The target was an HTH psq-type domain-containing protein from Stappiaceae.

Target sequence: MSPPSAPFAPPAHIAPYVEVLGEALAIRFFLAFGGSELYLPRRPDRSMVVELTGPDKAAMLAEHLGPGIVRVPIPKPWLAAVLEREGKSKAAIARLLHVDQTTVRRWAARARDRTQLSLFDT

Starting nanobody, numbered sequentially along the chain: EVQLVESGGGLVQPGGSLTLSCAASGFTFDDYILAWYRQAPGKKRELVAAILLDLPLEYMDSVKGRFTISRDNAKNSVYLQMNSLRAEDTAVYYCARFKPFGGGKPSWGQGTLVTVSS

Predicted starting complex, target first:
Amino acid sequence: MSPPSAPFAPPAHIAPYVEVLGEALAIRFFLAFGGSELYLPRRPDRSMVVELTGPDKAAMLAEHLGPGIVRVPIPKPWLAAVLEREGKSKAAIARLLHVDQTTVRRWAARARDRTQLSLFDT
Amino acid sequence: EVQLVESGGGLVQPGGSLTLSCAASGFTFDDYILAWYRQAPGKKRELVAAILLDLPLEYMDSVKGRFTISRDNAKNSVYLQMNSLRAEDTAVYYCARFKPFGGGKPSWGQGTLVTVSS
């Protein structure tokens, strides 16, 4: 019925990334850098972060998260939810995120329950 | 081991069209983020478009509505359809791939030159 809408807000620990990068770039960022230690320079340069995000977004990340080394989260349930909204099958999502399909189904069920609850709120 | 080979560049008039292709070898294709970047003379390399599986993830603002990224996993290829070309689109175009959770290191192709000129 409503394929384009996000099922829920990003978890608090990744919200700064999504706020700075936007949803589409955040997906790419987490898939590229998730689980890595990443240096966020005070000024943009030729770093791998700048190559992916551009200099402005990289500078904003450093500003929000603090310049220096950060460990990039791996927000698999959030990634699964946004990829499924974008039309990817649970099987493809499971393969991409290195989890089994039962886990993806469980995440989808939780996201659906949150969507039902939010429809009854404002 | 991993190779990305771009083709399809050339000289085209403003308003014209080109299709770029990037053939990939040395890896299983369907798990990777694939992207087109471009670099104009004297400028930094910039993202043009990215695709994950069969889902376009992002286009740079100046190419939205004119360029389309797609992929064909059976041919291990990613494409960039470029329509309504402008002089500002003149650049060397590079194919790149990113391994999911691989620390952000892309593999690059050699590039293919697109010149948009009267």

All structures and effects on binding were computed, not measured.

## Design 1

I33E+L57E sharply reduced predicted binding. In the starting nanobody, I33 in CDR1 lay against target R28 and L31, and L57 in CDR2 also met R28. Glutamate can pair with arginine, but replacing both hydrophobic residues with acids may have crowded too much charge together. The variant could not be placed reliably, so neither mutation could be singled out.

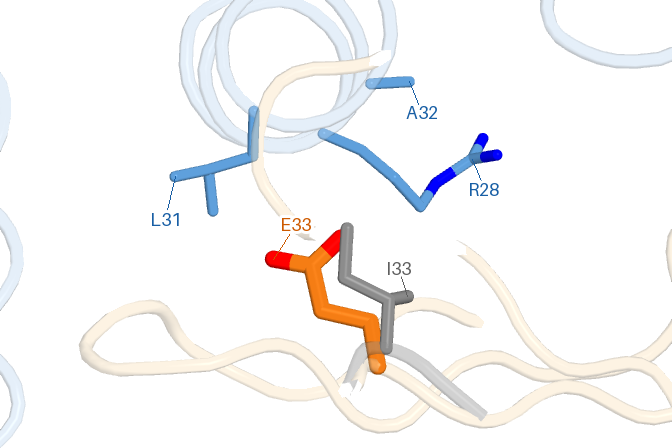
I33E laid onto the earlier pose near target R28, L31 and A32, with the old side chain gray, the new one orange and target residues blue. Here and below, any dashes link polar atoms that lie close in one sampled model; the text goes by what most predictions agree on, which may be fewer bonds.

## Design 2

F101I+G103S was predicted to be severely damaging. In CDR3, F101 had rested against target L31, G34, I74 and L97, while G103 made a backbone hydrogen bond to target A32. No dependable complex emerged. Losing the broad aromatic ring, restricting the flexible glycine backbone, or both could have unseated the loop.

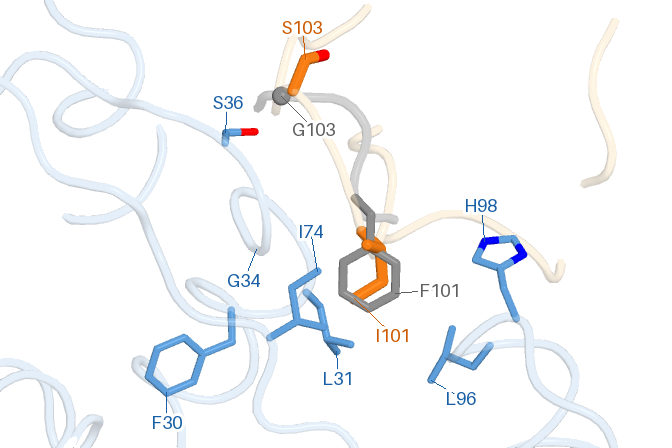
F101I+G103S with target L31, G34, S36 and I74.

## Design 3

With K99E+G103N, predicted binding was essentially unchanged. Binder K99 in CDR3 had only grazed target L31 and A32, which may explain why reversing its charge was tolerated. N103 gave up the backbone bond to target A32 but hydrogen-bonded to S36 on a target strand, a plausible compensation. The starting nanobody remained the parent sequence.

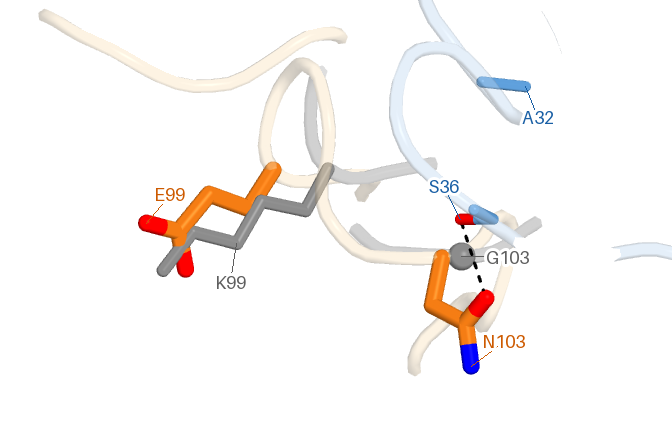
K99E+G103N beside target A32 and S36.

## Design 4

After L53R+K105V, predicted affinity decreased. L53 in CDR2 had leaned on target K88, and K105 in CDR3 on target M48. Arginine would bring a positive charge beside that target lysine, and valine might be too short to reach the methionine. Both explanations were tentative because the variant's binding mode was uncertain.

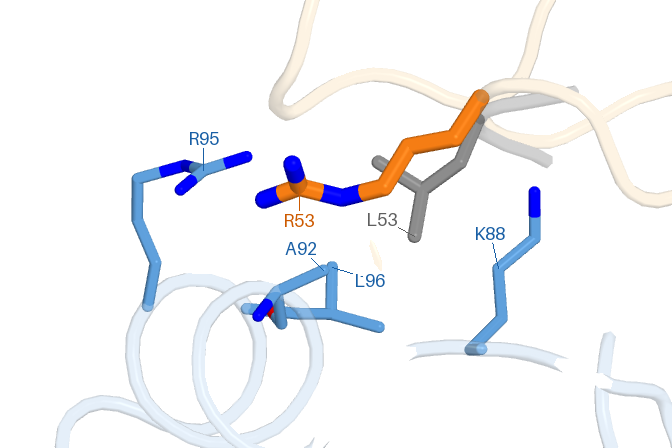
L53R laid onto the earlier pose near target K88, A92, R95 and L96.

## Design 5

E58D+F101W improved predicted binding and became the parent sequence. In CDR2, the shorter D58 preserved the salt bridge to target R28. W101 retained the phenylalanine's contacts, including the backbone bond to target L31, while reaching K76 and H98 and hydrogen-bonding to the L96 backbone. The larger indole, with its donor NH, seemed the likelier contributor, although it was not tested alone.

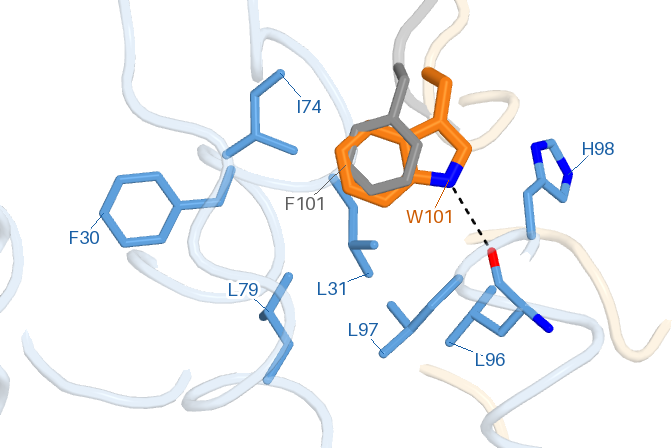
F101W among target L31, I74, L96, L97 and H98.

## Design 6

D30F+L57F was predicted to be damaging. In the parent sequence, D30 in CDR1 only brushed target R95, and binder L57 only brushed target A24. F30 settled against R95, and F57 against A24 and R28. These added contacts did not explain the loss, though removing an acid near a target arginine may have been costly.

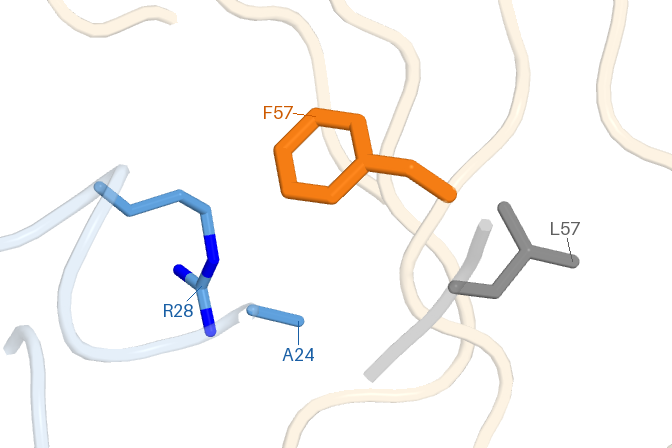
L57F beside target A24 and R28.

## Design 7

For G102V+G103I, predicted affinity decreased steeply. Binder G102 had skimmed target L31 and A32, and G103 had bonded to the A32 backbone. Valine and isoleucine branch close to the main chain and disfavor conformations open to glycine, so they may have distorted this CDR3 turn. There was no reliable pose to confirm it.

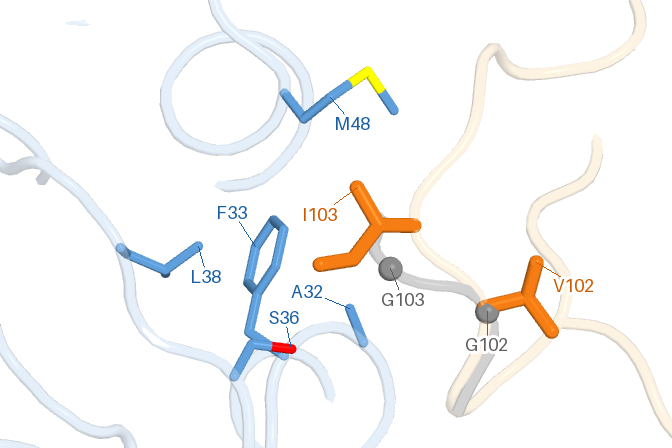
G102V+G103I with target A32, F33, S36 and M48.

## Design 8

D54Q+D58V+P106N greatly reduced predicted binding. In CDR2, D54 had formed a salt bridge with target K88 and D58 with target R28, whereas P106 in CDR3 made only glancing contact with target E51. Neutralizing the acids was the most plausible cause, but the mutations came together and the new complex was poorly defined.

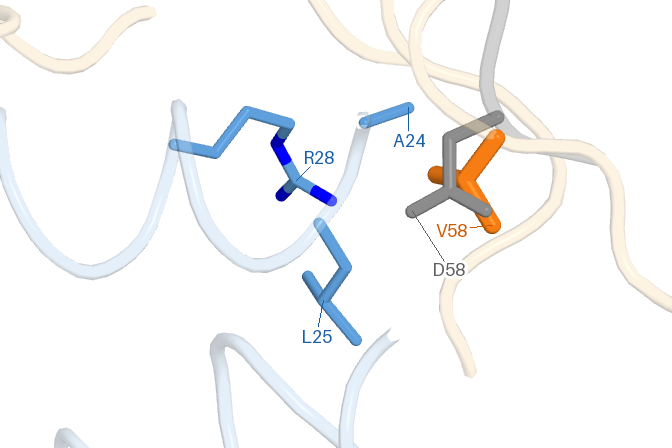
D58V laid onto the earlier pose near target A24, L25 and R28.

## Design 9

L55K+W101I was predicted to be highly damaging. L55 in CDR2 had rested on target E86, where lysine might have found a charge partner, but no convincing arrangement was obtained. Isoleucine could offer neither the reach of binder W101 nor its side-chain hydrogen bond. As in design 2, I101 accompanied a large loss, suggesting that the site preferred a ring.

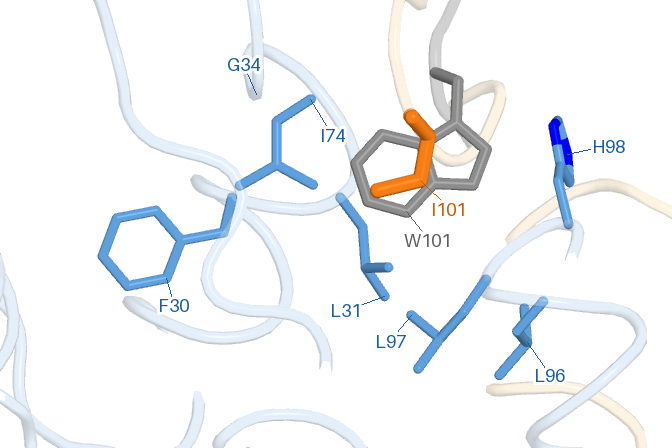
W101I among target L31, G34, I74, L97 and H98.

## Design 10

With L52W+F98I, predicted binding was reduced. Binder L52 in CDR2 had contacted target L31, and F98 in CDR3 had contacted the target's own L52. Tryptophan may have overfilled the first site, or isoleucine underfilled the second. The variant's placement was too uncertain to distinguish these possibilities.

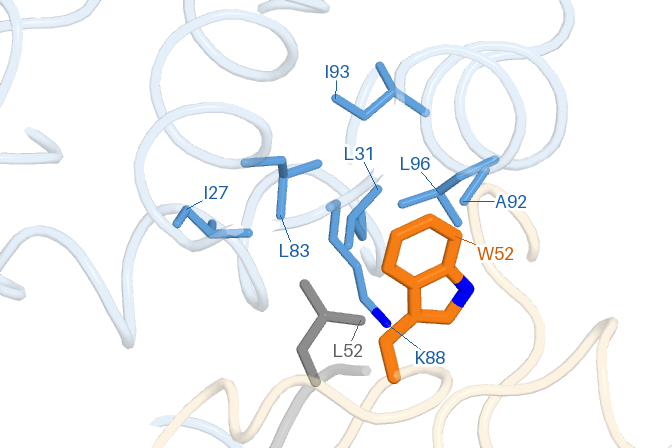
Binder L52W near target I27, L31, A92 and L96.

## Design 11

I33E+L53Y increased predicted affinity, and both mutations were carried forward. Binder E33 lost contact with target L31 but stayed against R28 and added a salt bridge to it. Y53 extended from target K88 to R95 and L96, while binder G104 lost its backbone bond to target A32. Glutamate at 33 was therefore acceptable here, suggesting that the loss in design 1 involved L57E, the combined acids or the different parent sequence.

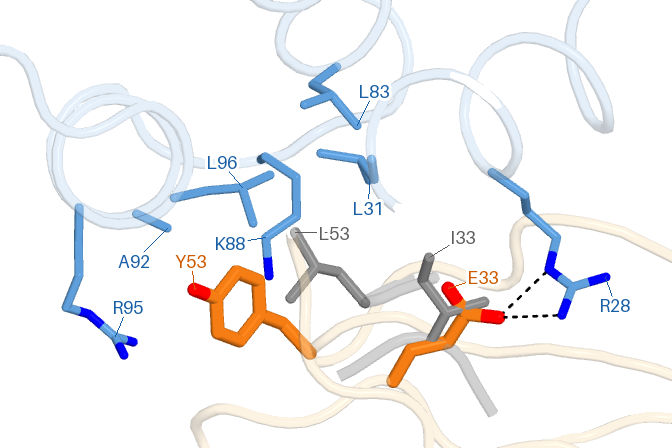
I33E+L53Y with target R28, L31, K88, R95 and L96.

## Design 12

Y32N+L52I+Y53L was predicted to be advantageous and became the parent sequence. Binder L52 had come to lie against target L96, whereas I52 met L31. The restored L53 contacted target K88, A92 and L96, and its backbone hydrogen-bonded to K88. Aliphatic side chains may have fitted this largely nonpolar patch more snugly. Elsewhere, binder D58 gained packing against target R28, and W101 against G34 and K76. Position 32 in CDR1 had no persistent target contact before or after, leaving its role unclear.

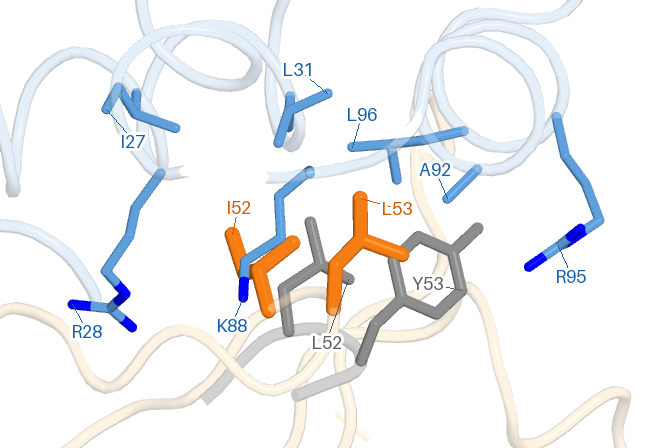
L52I+Y53L with target L31, K88, A92 and L96.

## Design 13

With F98W+W101F, predicted binding improved, and the pair was kept. W98 held on to target L52 and also reached A32. F101 retained the backbone bond to target L31 and most of the surrounding contacts, but lost L79, H98 and the hydrogen bond to L96. Binder L53 also lost its bond to target K88, and P100 its contact with L96. The wider ring at 98 may have outweighed these losses, or the two rings may have fitted better in this arrangement.

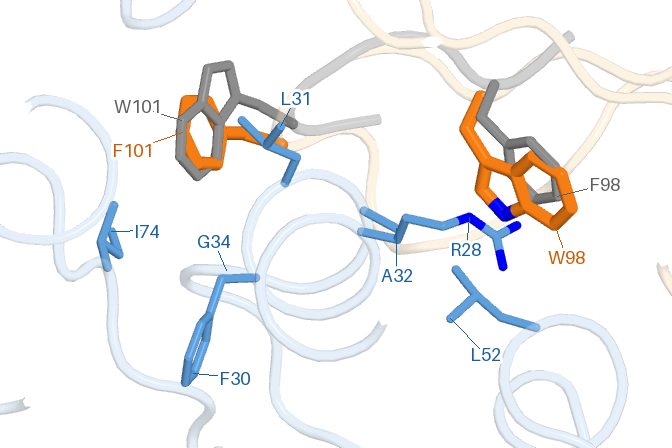
F98W+W101F with target L31, A32, G34, L52 and I74.

## Design 14

E33P+G103D was predicted to be tolerated, with no clear gain, and was not kept. P33 exchanged the salt bridge to target R28 for nonpolar contact with L31. D103 lost the backbone bond to target A32 and sat only loosely near A32, F33, S36 and M48. New contacts from binder D58 to target A24, and from F101 to target F30 and L79, may have compensated.

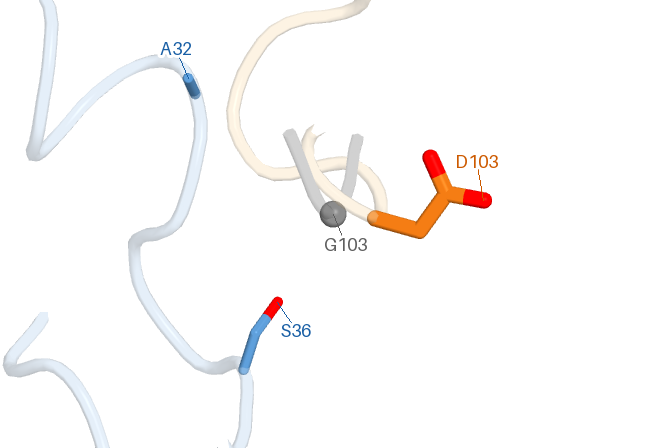
G103D beside target A32 and S36.

## Design 15

G103L+G104Y caused a large decrease in predicted affinity. Both CDR3 glycines had bonded to the backbone of target A32, and neither replacement did. L103 found no lasting partner, although Y104 spread over target A32, F33, M48 and L52. Framework Y37 also lost its hydrogen bond to the backbone of target E51, suggesting that the added bulk disturbed the fit beyond the loop.

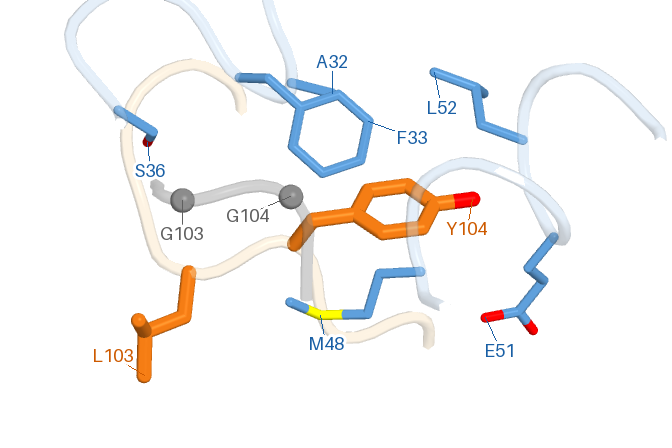
G103L+G104Y with target A32, F33, M48, E51 and L52.

## Design 16

D31A+G104L reduced predicted binding. In CDR1, D31 had rested against target L96, which the smaller alanine hardly reached. L104 traded the backbone bond to target A32 for a faint contact with M48. These losses apparently outweighed a salt bridge gained between binder D30 and target R95, and new W98 contacts with target F33 and E51.

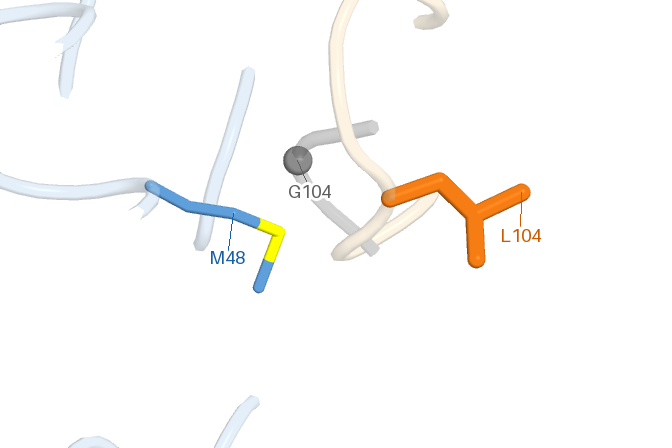
G104L near target M48, with the old binder laid onto the new pose.

## Design 17

After F101L+G103S, predicted affinity decreased. L101 kept the backbone bond to target L31 and touched L31, L97 and H98, but no longer reached G34, I74 or K76. S103 lost the bond to target A32. Since designs 3 and 14 had tolerated losing that bond, the missing ring seemed the likelier cause, though serine could not be excluded.

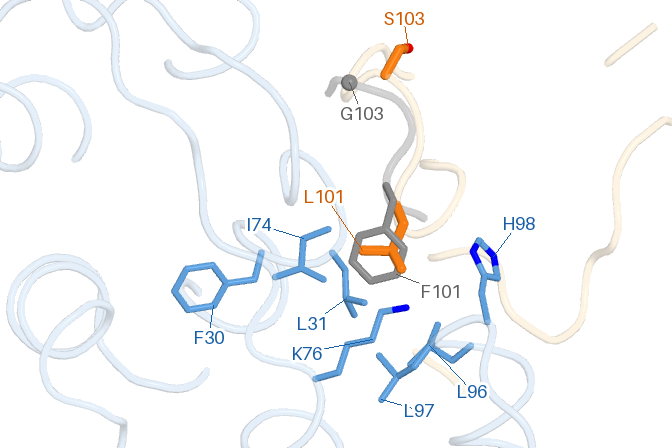
F101L+G103S with target L31, I74, K76, L97 and H98.

## Design 18

L53F+G103Y was predicted to be damaging. F53 met the same target residues as leucine had: K88, A92 and L96. Y103 lay against target G35 and S36 instead of bonding to A32. Although other contacts formed, binder I52 lost its packing against target R28 and L31, as did D58 against R28. Either ring might have nudged CDR2 out of position.

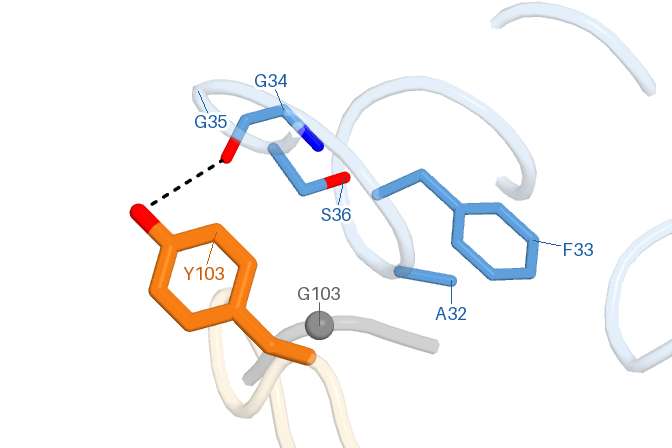
G103Y beside target A32, G35 and S36.

## What the predictions favored

Design 13 was the best overall, with a confidently modelled interface and far better predicted binding than the start. It carried Y32N+I33E+L52I+E58D+F98W, with positions 53 and 101 back at their starting residues.

Final sequence: EVQLVESGGGLVQPGGSLTLSCAASGFTFDDNELAWYRQAPGKKRELVAAIILDLPLDYMDSVKGRFTISRDNAKNSVYLQMNSLRAEDTAVYYCARWKPFGGGKPSWGQGTLVTVSS

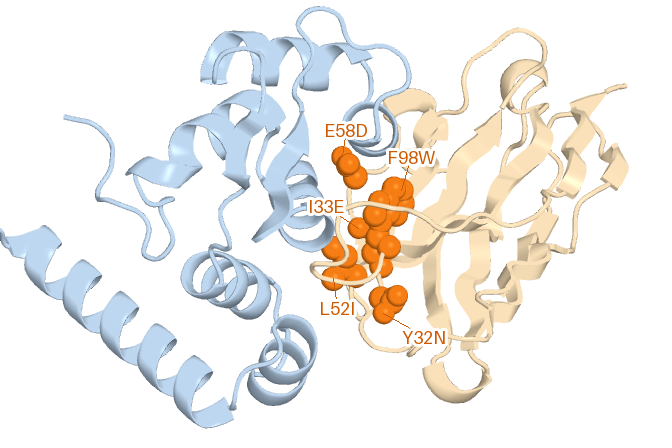
The final complex, with the target pale blue, the binder pale orange and side chains that differ from the start as orange spheres.

In CDR3, the predictions favored phenylalanine or tryptophan at 101, against target L31, G34, I74, K76 and L97, and a large aromatic at 98, against target A32 and L52. Glycines at 103 and 104 let the backbone bond to target A32. Asparagine or aspartate at 103 was tolerated in the combinations tried.

Elsewhere, they favored aliphatic residues at binder 52 and 53, covering target L31, A92 and L96, with acids facing the target's basic residues: E33 and D58 toward R28, and D54 toward K88. Position 33 also accepted nonpolar residues. The framework contacted target E51 through Y37, R45 and W108, none of which was varied.

The predictions disfavored designs with an aliphatic residue at 101, bulky or branched hydrophobic residues at 102 to 104, neutralized acids at 54 and 58, or added positive charge in CDR2. Because every design combined mutations, these preferences remained inferences about individual positions.